The target, a tetratricopeptide repeat protein from Enterococcus: MDKYLLNSTYIPLLISAKSCLEKRDFYLANKKILSAIHACFDRPEAYNLLGICYELQGKRKEAIKYFRISYFYDQSFVPASVNLQRIIENINKEIDFGI

The starting binder, an antibody Fv: VH: QVQLPESGPRLVKPSETLSLTCSVSGESIDNEDYLYTWIRQHPGKGLEWIGNILPGGKTNYSPSLKTRLTISIDTSKNQFYLRLNSATAADTAVYYCARAFHLDDGSGVTIEIILVWGQGTTVTVSS VL: DIVMTQSPLSLPVTPGEPASISCRSSQSLVSSDGYTLLDWYLQKPGQSPQLLIYLALVLRSGVPDRFSGSGSGTYFTLKISRVEAEDVGVYYCMQSVESPYTFGQGTKVEIK

This is the structural model for those sequences.
Amino acid sequence: MDKYLLNSTYIPLLISAKSCLEKRDFYLANKKILSAIHACFDRPEAYNLLGICYELQGKRKEAIKYFRISYFYDQSFVPASVNLQRIIENINKEIDFGI
Amino acid sequence: QVQLPESGPRLVKPSETLSLTCSVSGESIDNEDYLYTWIRQHPGKGLEWIGNILPGGKTNYSPSLKTRLTISIDTSKNQFYLRLNSATAADTAVYYCARAFHLDDGSGVTIEIILVWGQGTTVTVSS
Amino acid sequence: DIVMTQSPLSLPVTPGEPASISCRSSQSLVSSDGYTLLDWYLQKPGQSPQLLIYLALVLRSGVPDRFSGSGSGTYFTLKISRVEAEDVGVYYCMQSVESPYTFGQGTKVEIK
Repeated sequence: MDKYLLNSTYIPLLISAKSCLEKRDFYLANKKILSAIHACFDRPEAYNLLGICYELQGKRKEAIKYFRISYFYDQSFVPASVNLQRIIENINKEIDFGI
Repeated sequence: QVQLPESGPRLVKPSETLSLTCSVSGESIDNEDYLYTWIRQHPGKGLEWIGNILPGGKTNYSPSLKTRLTISIDTSKNQFYLRLNSATAADTAVYYCARAFHLDDGSGVTIEIILVWGQGTTVTVSS
Repeated sequence: DIVMTQSPLSLPVTPGEPASISCRSSQSLVSSDGYTLLDWYLQKPGQSPQLLIYLALVLRSGVPDRFSGSGSGTYFTLKISRVEAEDVGVYYCMQSVESPYTFGQGTKVEIK
């Protein structure tokens, strides 16, 4: 992946999306996350945020789907496995935004 | 922590009903994120799924046992049950109750990830 | 019924060395919603089974990271990067894509 695209586009979109999720602006969060995926489709971070976006909307099935996709792209990306474990195993931990 | 002790008679005569109780402790059984499952293990053999039940009472049964099998739930007692009619020697096994995560798609169980197993109880069917 | 076939059925191991167990299914374990519904359980001697890996890839919380799962479709692998004495027991794969849910025959892992 282009280092410039990562630093100038992907990471700023993730930071902005996290802020939107914290404010529960799911429409704007979704737009920013999808733009991040468009920039870098094979990194785990944006899919993890998409899972969180669905979880906060009460859409558990979709949340698990995107956490699994995040984990598929990088099995060493701990946030995705933490979020899957939280939901499936009912573990009392905070949401792991991964950023 | 959720625990699932099994209880019931350990010796059952042929043609009688095998009847087991699973008592769920540590959390309410009335939570739609979970389903409850019976699994058995025949002597010296592997694991066999018997069937499951949701808190609302919906069941799924192994086809090989379906005509003899009843699984039921009592949320007020935090228990679920196994009844297997017309027992034979082939029903001799260790019986486990278990708690599984499931996703509800509005039409039935689509995922069963078994998170917690009971300690198991041996049931012998013999005259 | 989906038939689950494990290999090997017996796996003697030396502590500190890697181990690998395979599980094949008679049909795809990918659900209509895209989940791979394959789980791994370990039954230690004298104990009930316990979940190690779910959705083919995800380690149960508290399971050491020397365990890993891989595979998709009809072929799946559980690996132990460095076997320890506490890893002995019978490993089972299980599918939950289609009722009746079925287990593999088990792979007995023991110290040689």

The site is mostly helical. Target R60, K61, K65 and R68 form a basic stretch, I64, Y71, F72, L84, I87 and I88 offer hydrophobic surface, and E89 adds a negative charge. Binder residues are labelled heavy-chain or light-chain, and numbering runs sequentially along each chain. Every structure and effect described here is predicted, and none is measured.

Heavy-chain V109E is predicted to bind about as tightly as the starting design, which remains the running best. Neither valine nor glutamate at this CDR-H3 position holds a steady contact with the target, which may be why the added charge matters little.

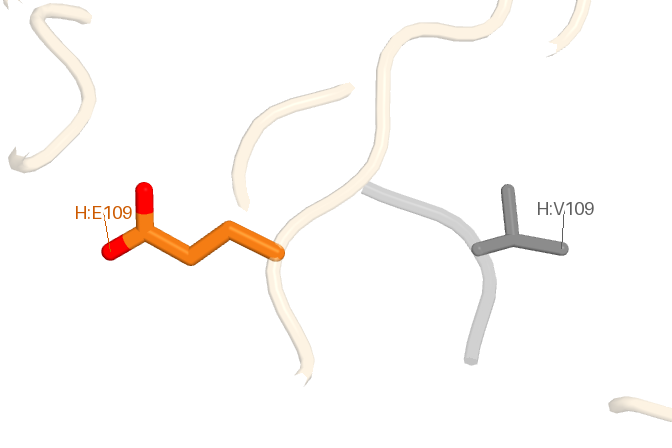
Heavy-chain V109E, with the old side chain gray and the new one orange; target residues, blue in close-ups, are too distant to appear. Here and below, any dashes link polar atoms that lie close in one sampled model; some don't hold up in repeat predictions, and the text doesn't count them.

Light-chain L57I is predicted to bind far more tightly and becomes the running best. In CDR-L2, leucine lies against target Y71 and makes a backbone hydrogen bond to it. Isoleucine gives up that bond but touches target R68, Y71 and F72. Branching closer to the backbone probably suits this largely aromatic patch, though contacts also shift elsewhere, with heavy-chain F101 now reaching target I87.

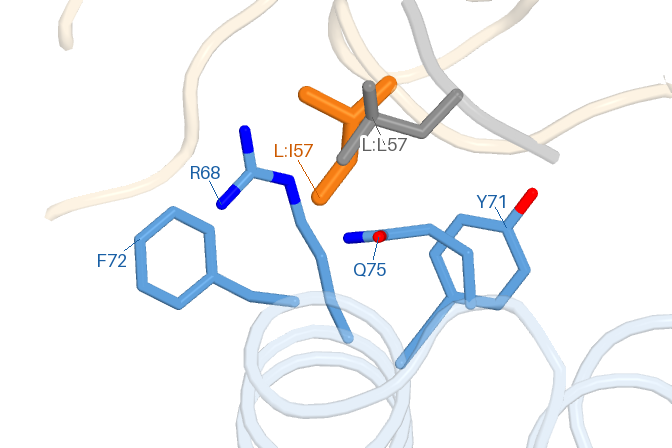
Light-chain L57I beside target R68, Y71, F72 and Q75.

Heavy-chain V109Y + light-chain R60H gives a variant predicted to bind more weakly. In the running best, the valine's backbone hydrogen-bonds to target K61, whereas tyrosine has no lasting contact. Histidine gains a hydrogen bond to target E89, which arginine only grazes, but heavy-chain Y34 loses its bond to target N90. Neither substitution can be blamed alone, and both are dropped.

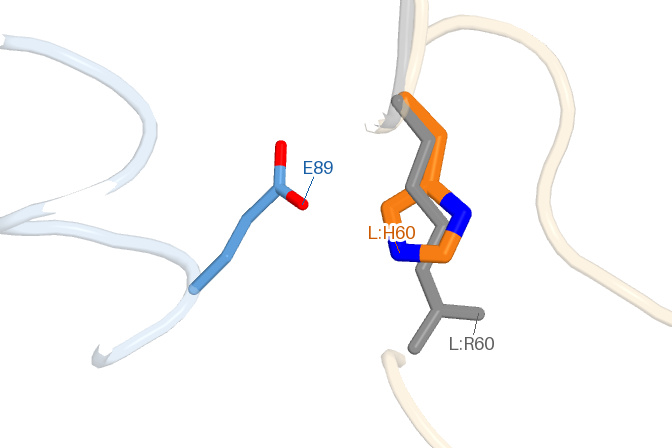
Light-chain R60H beside target E89.

With light-chain L59R, predicted binding is essentially unchanged, and the running best stands. Both residues hydrogen-bond to target Y71 through the CDR-L2 backbone, an interaction that plausibly needs neither side chain in particular.

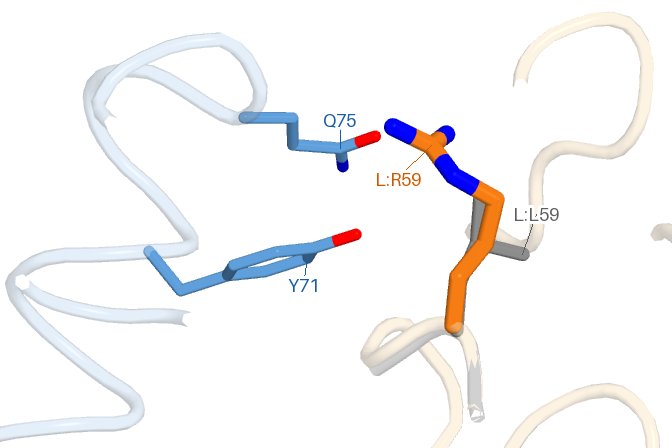
Light-chain L59R with target Y71 and Q75.

Heavy-chain F101I is predicted to bind far more weakly and is set aside. From CDR-H3, phenylalanine spans target I64, I87 and I88, while isoleucine reaches only I88. Heavy-chain I113 also loses touch with that residue. Hydrophobic character alone seems insufficient here, as the ring's breadth probably lets it cover the whole cluster.

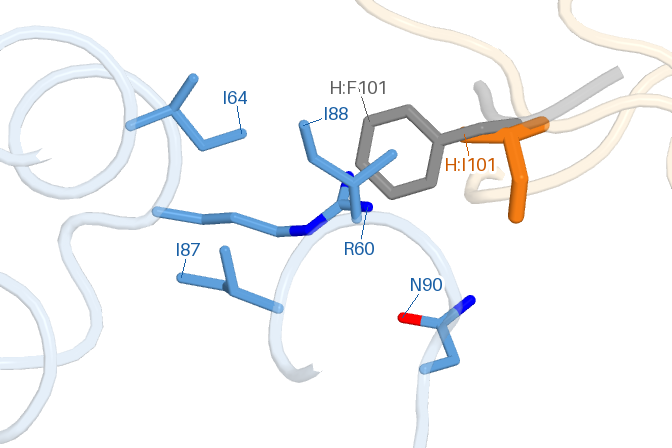
Heavy-chain F101I among target R60, I64, I87, I88 and N90.

The variant heavy-chain V109A + light-chain D33E is predicted to bind more weakly and is not kept. The longer glutamate preserves the salt bridge from CDR-L1 to target K61. However, that lysine loses its hydrogen bonds to the valine's backbone and to heavy-chain S107. A thinner network around the lysine may be the cost, though the substitutions' effects cannot be separated.

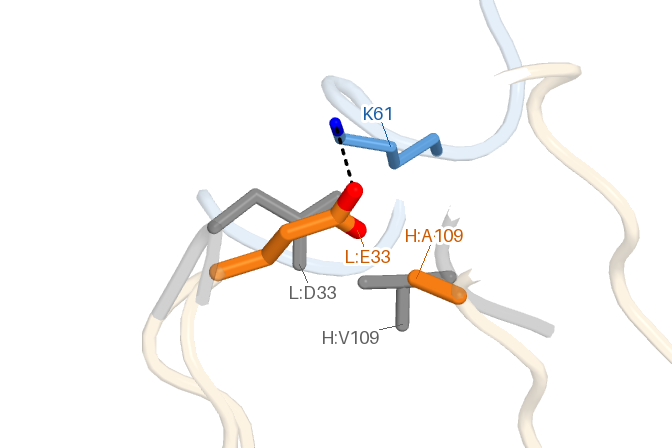
Heavy-chain V109A + light-chain D33E around target K61.

Heavy-chain L115A is predicted to bind far more weakly, so leucine stays. It rests against target I88 and E89 from CDR-H3, whereas alanine makes no steady contact. A lone methyl group is probably too short to cover this surface.

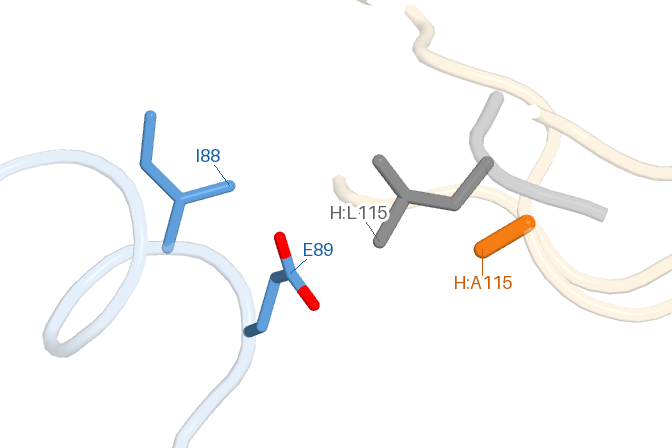
Heavy-chain L115A with target I88 and E89.

Light-chain Y35I is predicted to bind more tightly and joins light-chain L57I in the running best. Both CDR-L1 residues lie along target K61 and K65, but only tyrosine hydrogen-bonds to the K61 backbone. Isoleucine may suit the hydrocarbon stems of these lysines, although the contacts themselves do not explain the gain.

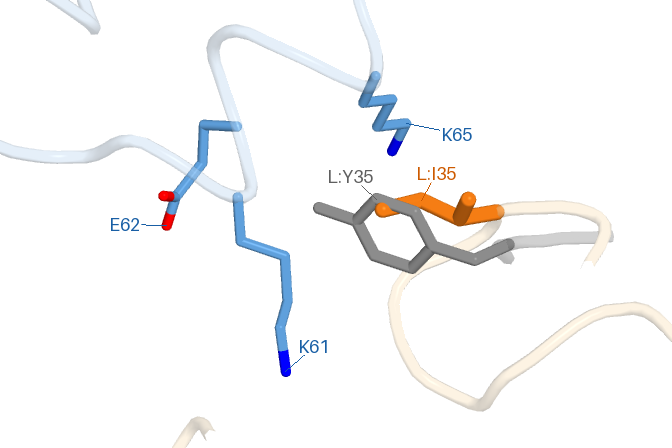
Light-chain Y35I beside target K61, E62 and K65.

Heavy-chain V109F leaves predicted binding about the same and is not carried forward. Valine only brushes target K61 in this running best, while phenylalanine settles against it. The fuller contact apparently adds little.

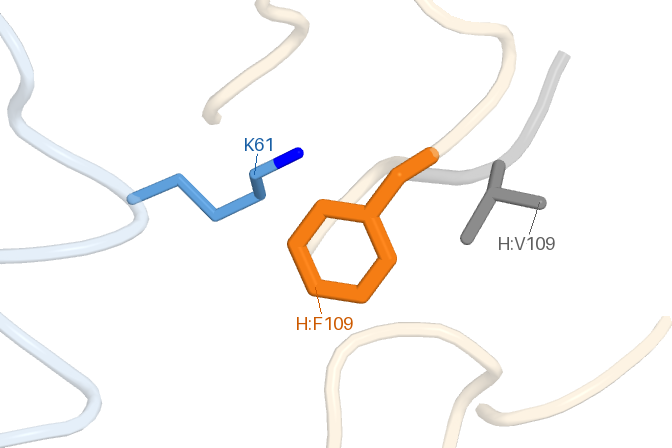
Heavy-chain V109F next to target K61.

With heavy-chain I111D + light-chain L59F, the antibody is predicted to bind far more weakly, and the pair is discarded. The CDR-H3 isoleucine covers target I64, but aspartate leaves it and merely skims target K61. At the light-chain position, the backbone hydrogen bond moves from target Y71 to Q85. Replacing a hydrophobic contact with a charge is a plausible cause, but neither substitution is tested alone.

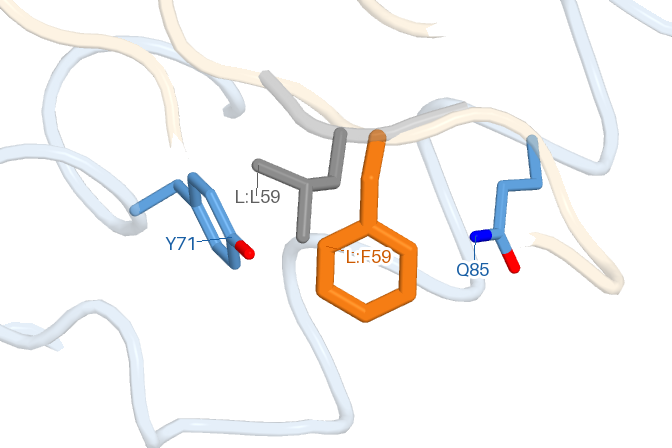
Light-chain L59F with target Y71 and Q85.

Light-chain L59R + R60K is predicted to bind more tightly, and both substitutions enter the running best. The new arginine keeps the backbone bond to target Y71, and the lysine, like the residue it replaces, hardly reaches target E89. Light-chain I57 gains its own backbone bond to target Y71, so CDR-L2 may sit more snugly. Since light-chain L59R alone makes no clear difference in an earlier design, the gain may come from the lysine or from the combination.

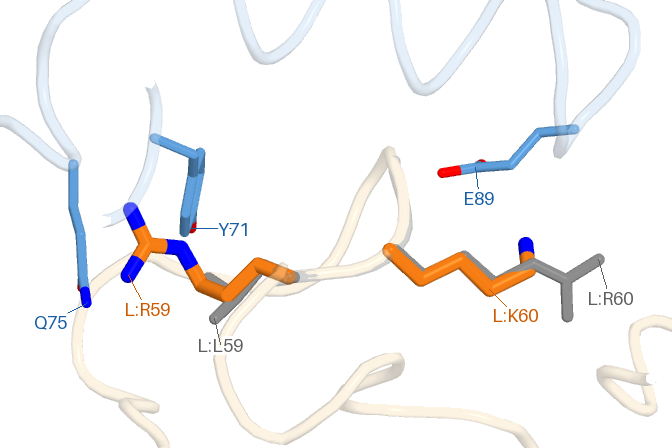
Light-chain L59R + R60K with target Y71, Q75 and E89.

For heavy-chain L103V, predicted binding holds level, leaving the running best in place. Leucine in CDR-H3 touches target R60 and K61, and the shorter valine keeps only K61. Neighbours may compensate, since heavy-chain F101 now meets target R60 and heavy-chain I111 meets target K61.

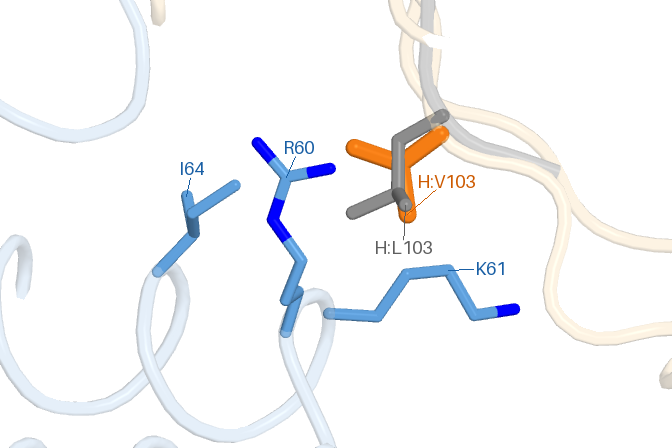
Heavy-chain L103V near target R60, K61 and I64.

Light-chain L55E is predicted to bind more weakly and is dropped. Both residues lean on target R68 and hydrogen-bond to it through the CDR-L2 backbone, yet glutamate forms no salt bridge. It may be shedding water without a compensating charge pair. Elsewhere, heavy-chain I111 leaves target I64, and light-chain I57 loses its bond to target Y71.

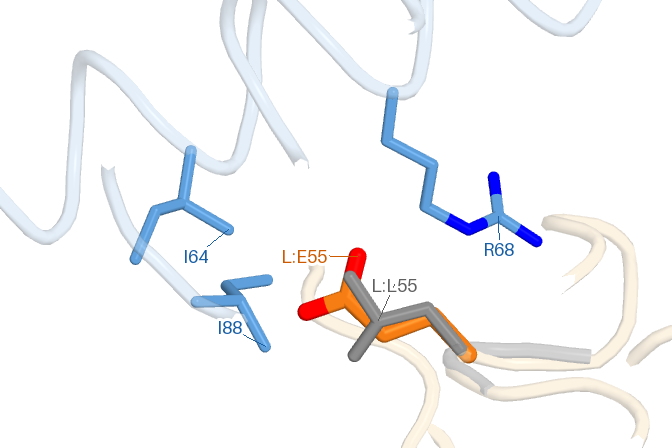
Light-chain L55E among target I64, R68 and I88.

Heavy-chain K58I is predicted to bind much as the running best does and is not retained. Neither residue at this CDR-H2 position engages the target steadily, which probably explains the indifference.

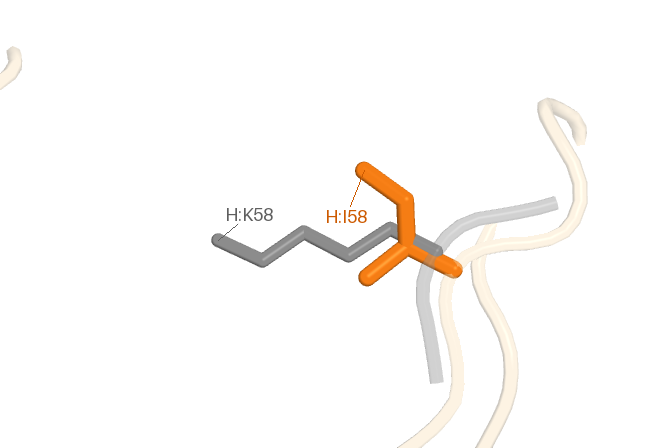
Heavy-chain K58I, with no target residue near enough to draw.

Together, heavy-chain D33E + light-chain Y54M yield a variant predicted to bind more weakly, so neither is kept. The CDR-H1 aspartate forms a salt bridge with target R60, which glutamate scarcely contacts. Methionine retains the framework tyrosine's contacts with target I88 and E89 and adds Q85, but loses the hydrogen bond to E89. The backbone bonds from CDR-L2 to target Y71 also disappear. A new salt bridge from light-chain K60 to target E89 apparently fails to compensate, and either substitution could be responsible.

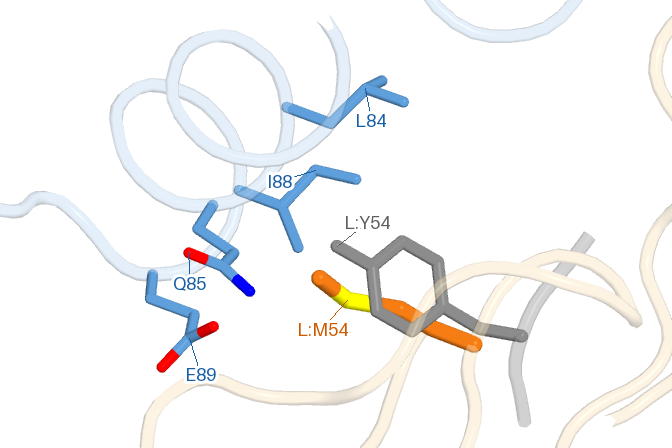
Light-chain Y54M with target L84, Q85, I88 and E89.

Heavy-chain L103R is predicted to bind more weakly, and the running best keeps leucine. Arginine still lies against target R60 and K61, but brings its positive charge close to R60, while heavy-chain I111 shifts from target I64 to K61. As valine is tolerated here, charge repulsion is a likely explanation.

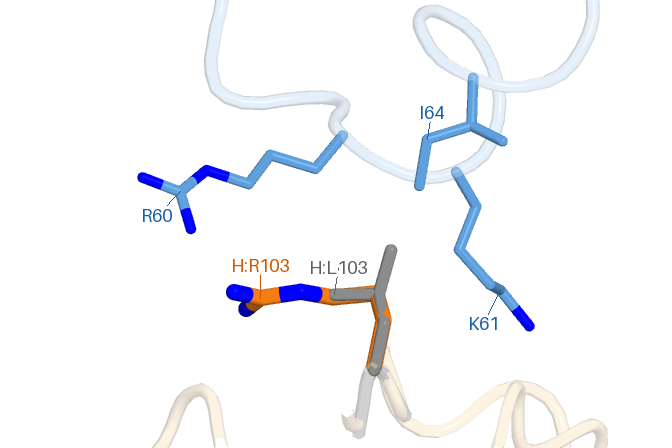
Heavy-chain L103R beside target R60, K61 and I64.

The best design overall carries light-chain Y35I + L57I + L59R + R60K. It has a confidently modelled interface and is predicted to bind far more tightly than the start.

Its sequence: VH: QVQLPESGPRLVKPSETLSLTCSVSGESIDNEDYLYTWIRQHPGKGLEWIGNILPGGKTNYSPSLKTRLTISIDTSKNQFYLRLNSATAADTAVYYCARAFHLDDGSGVTIEIILVWGQGTTVTVSS VL: DIVMTQSPLSLPVTPGEPASISCRSSQSLVSSDGITLLDWYLQKPGQSPQLLIYLAIVRKSGVPDRFSGSGSGTYFTLKISRVEAEDVGVYYCMQSVESPYTFGQGTKVEIK

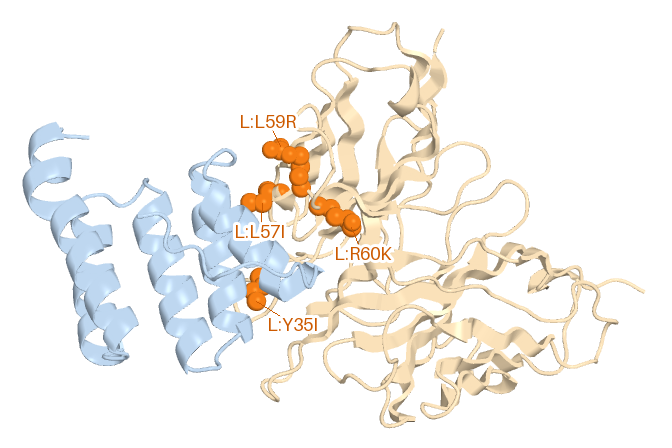
The whole final complex, with the target pale blue, the binder pale orange and side chains that differ from the start as orange spheres.

Against this target, the predictions favor well-fitted hydrophobic side chains. Around target I64, I87 and I88, that means a broad ring at heavy-chain 101, leucine's reach at heavy-chain 115 and probably a nonpolar residue at heavy-chain 111. Isoleucine is preferred at light-chain 57, against target R68, Y71 and F72, and at light-chain 35, along target K61 and K65.

Among polar contacts, the favored design keeps aspartate at heavy-chain 33 and light-chain 33, facing target R60 and K61 respectively, and tyrosine at light-chain 54, facing target E89. It pairs light-chain R59 with K60 in the loop whose backbone holds target Y71. These preferences rest on paired substitutions and are less certain.

The predictions argue against shrinking heavy-chain 101 or 115, placing a positive charge at heavy-chain 103, or putting glutamate at light-chain 55, even with target R68 close by.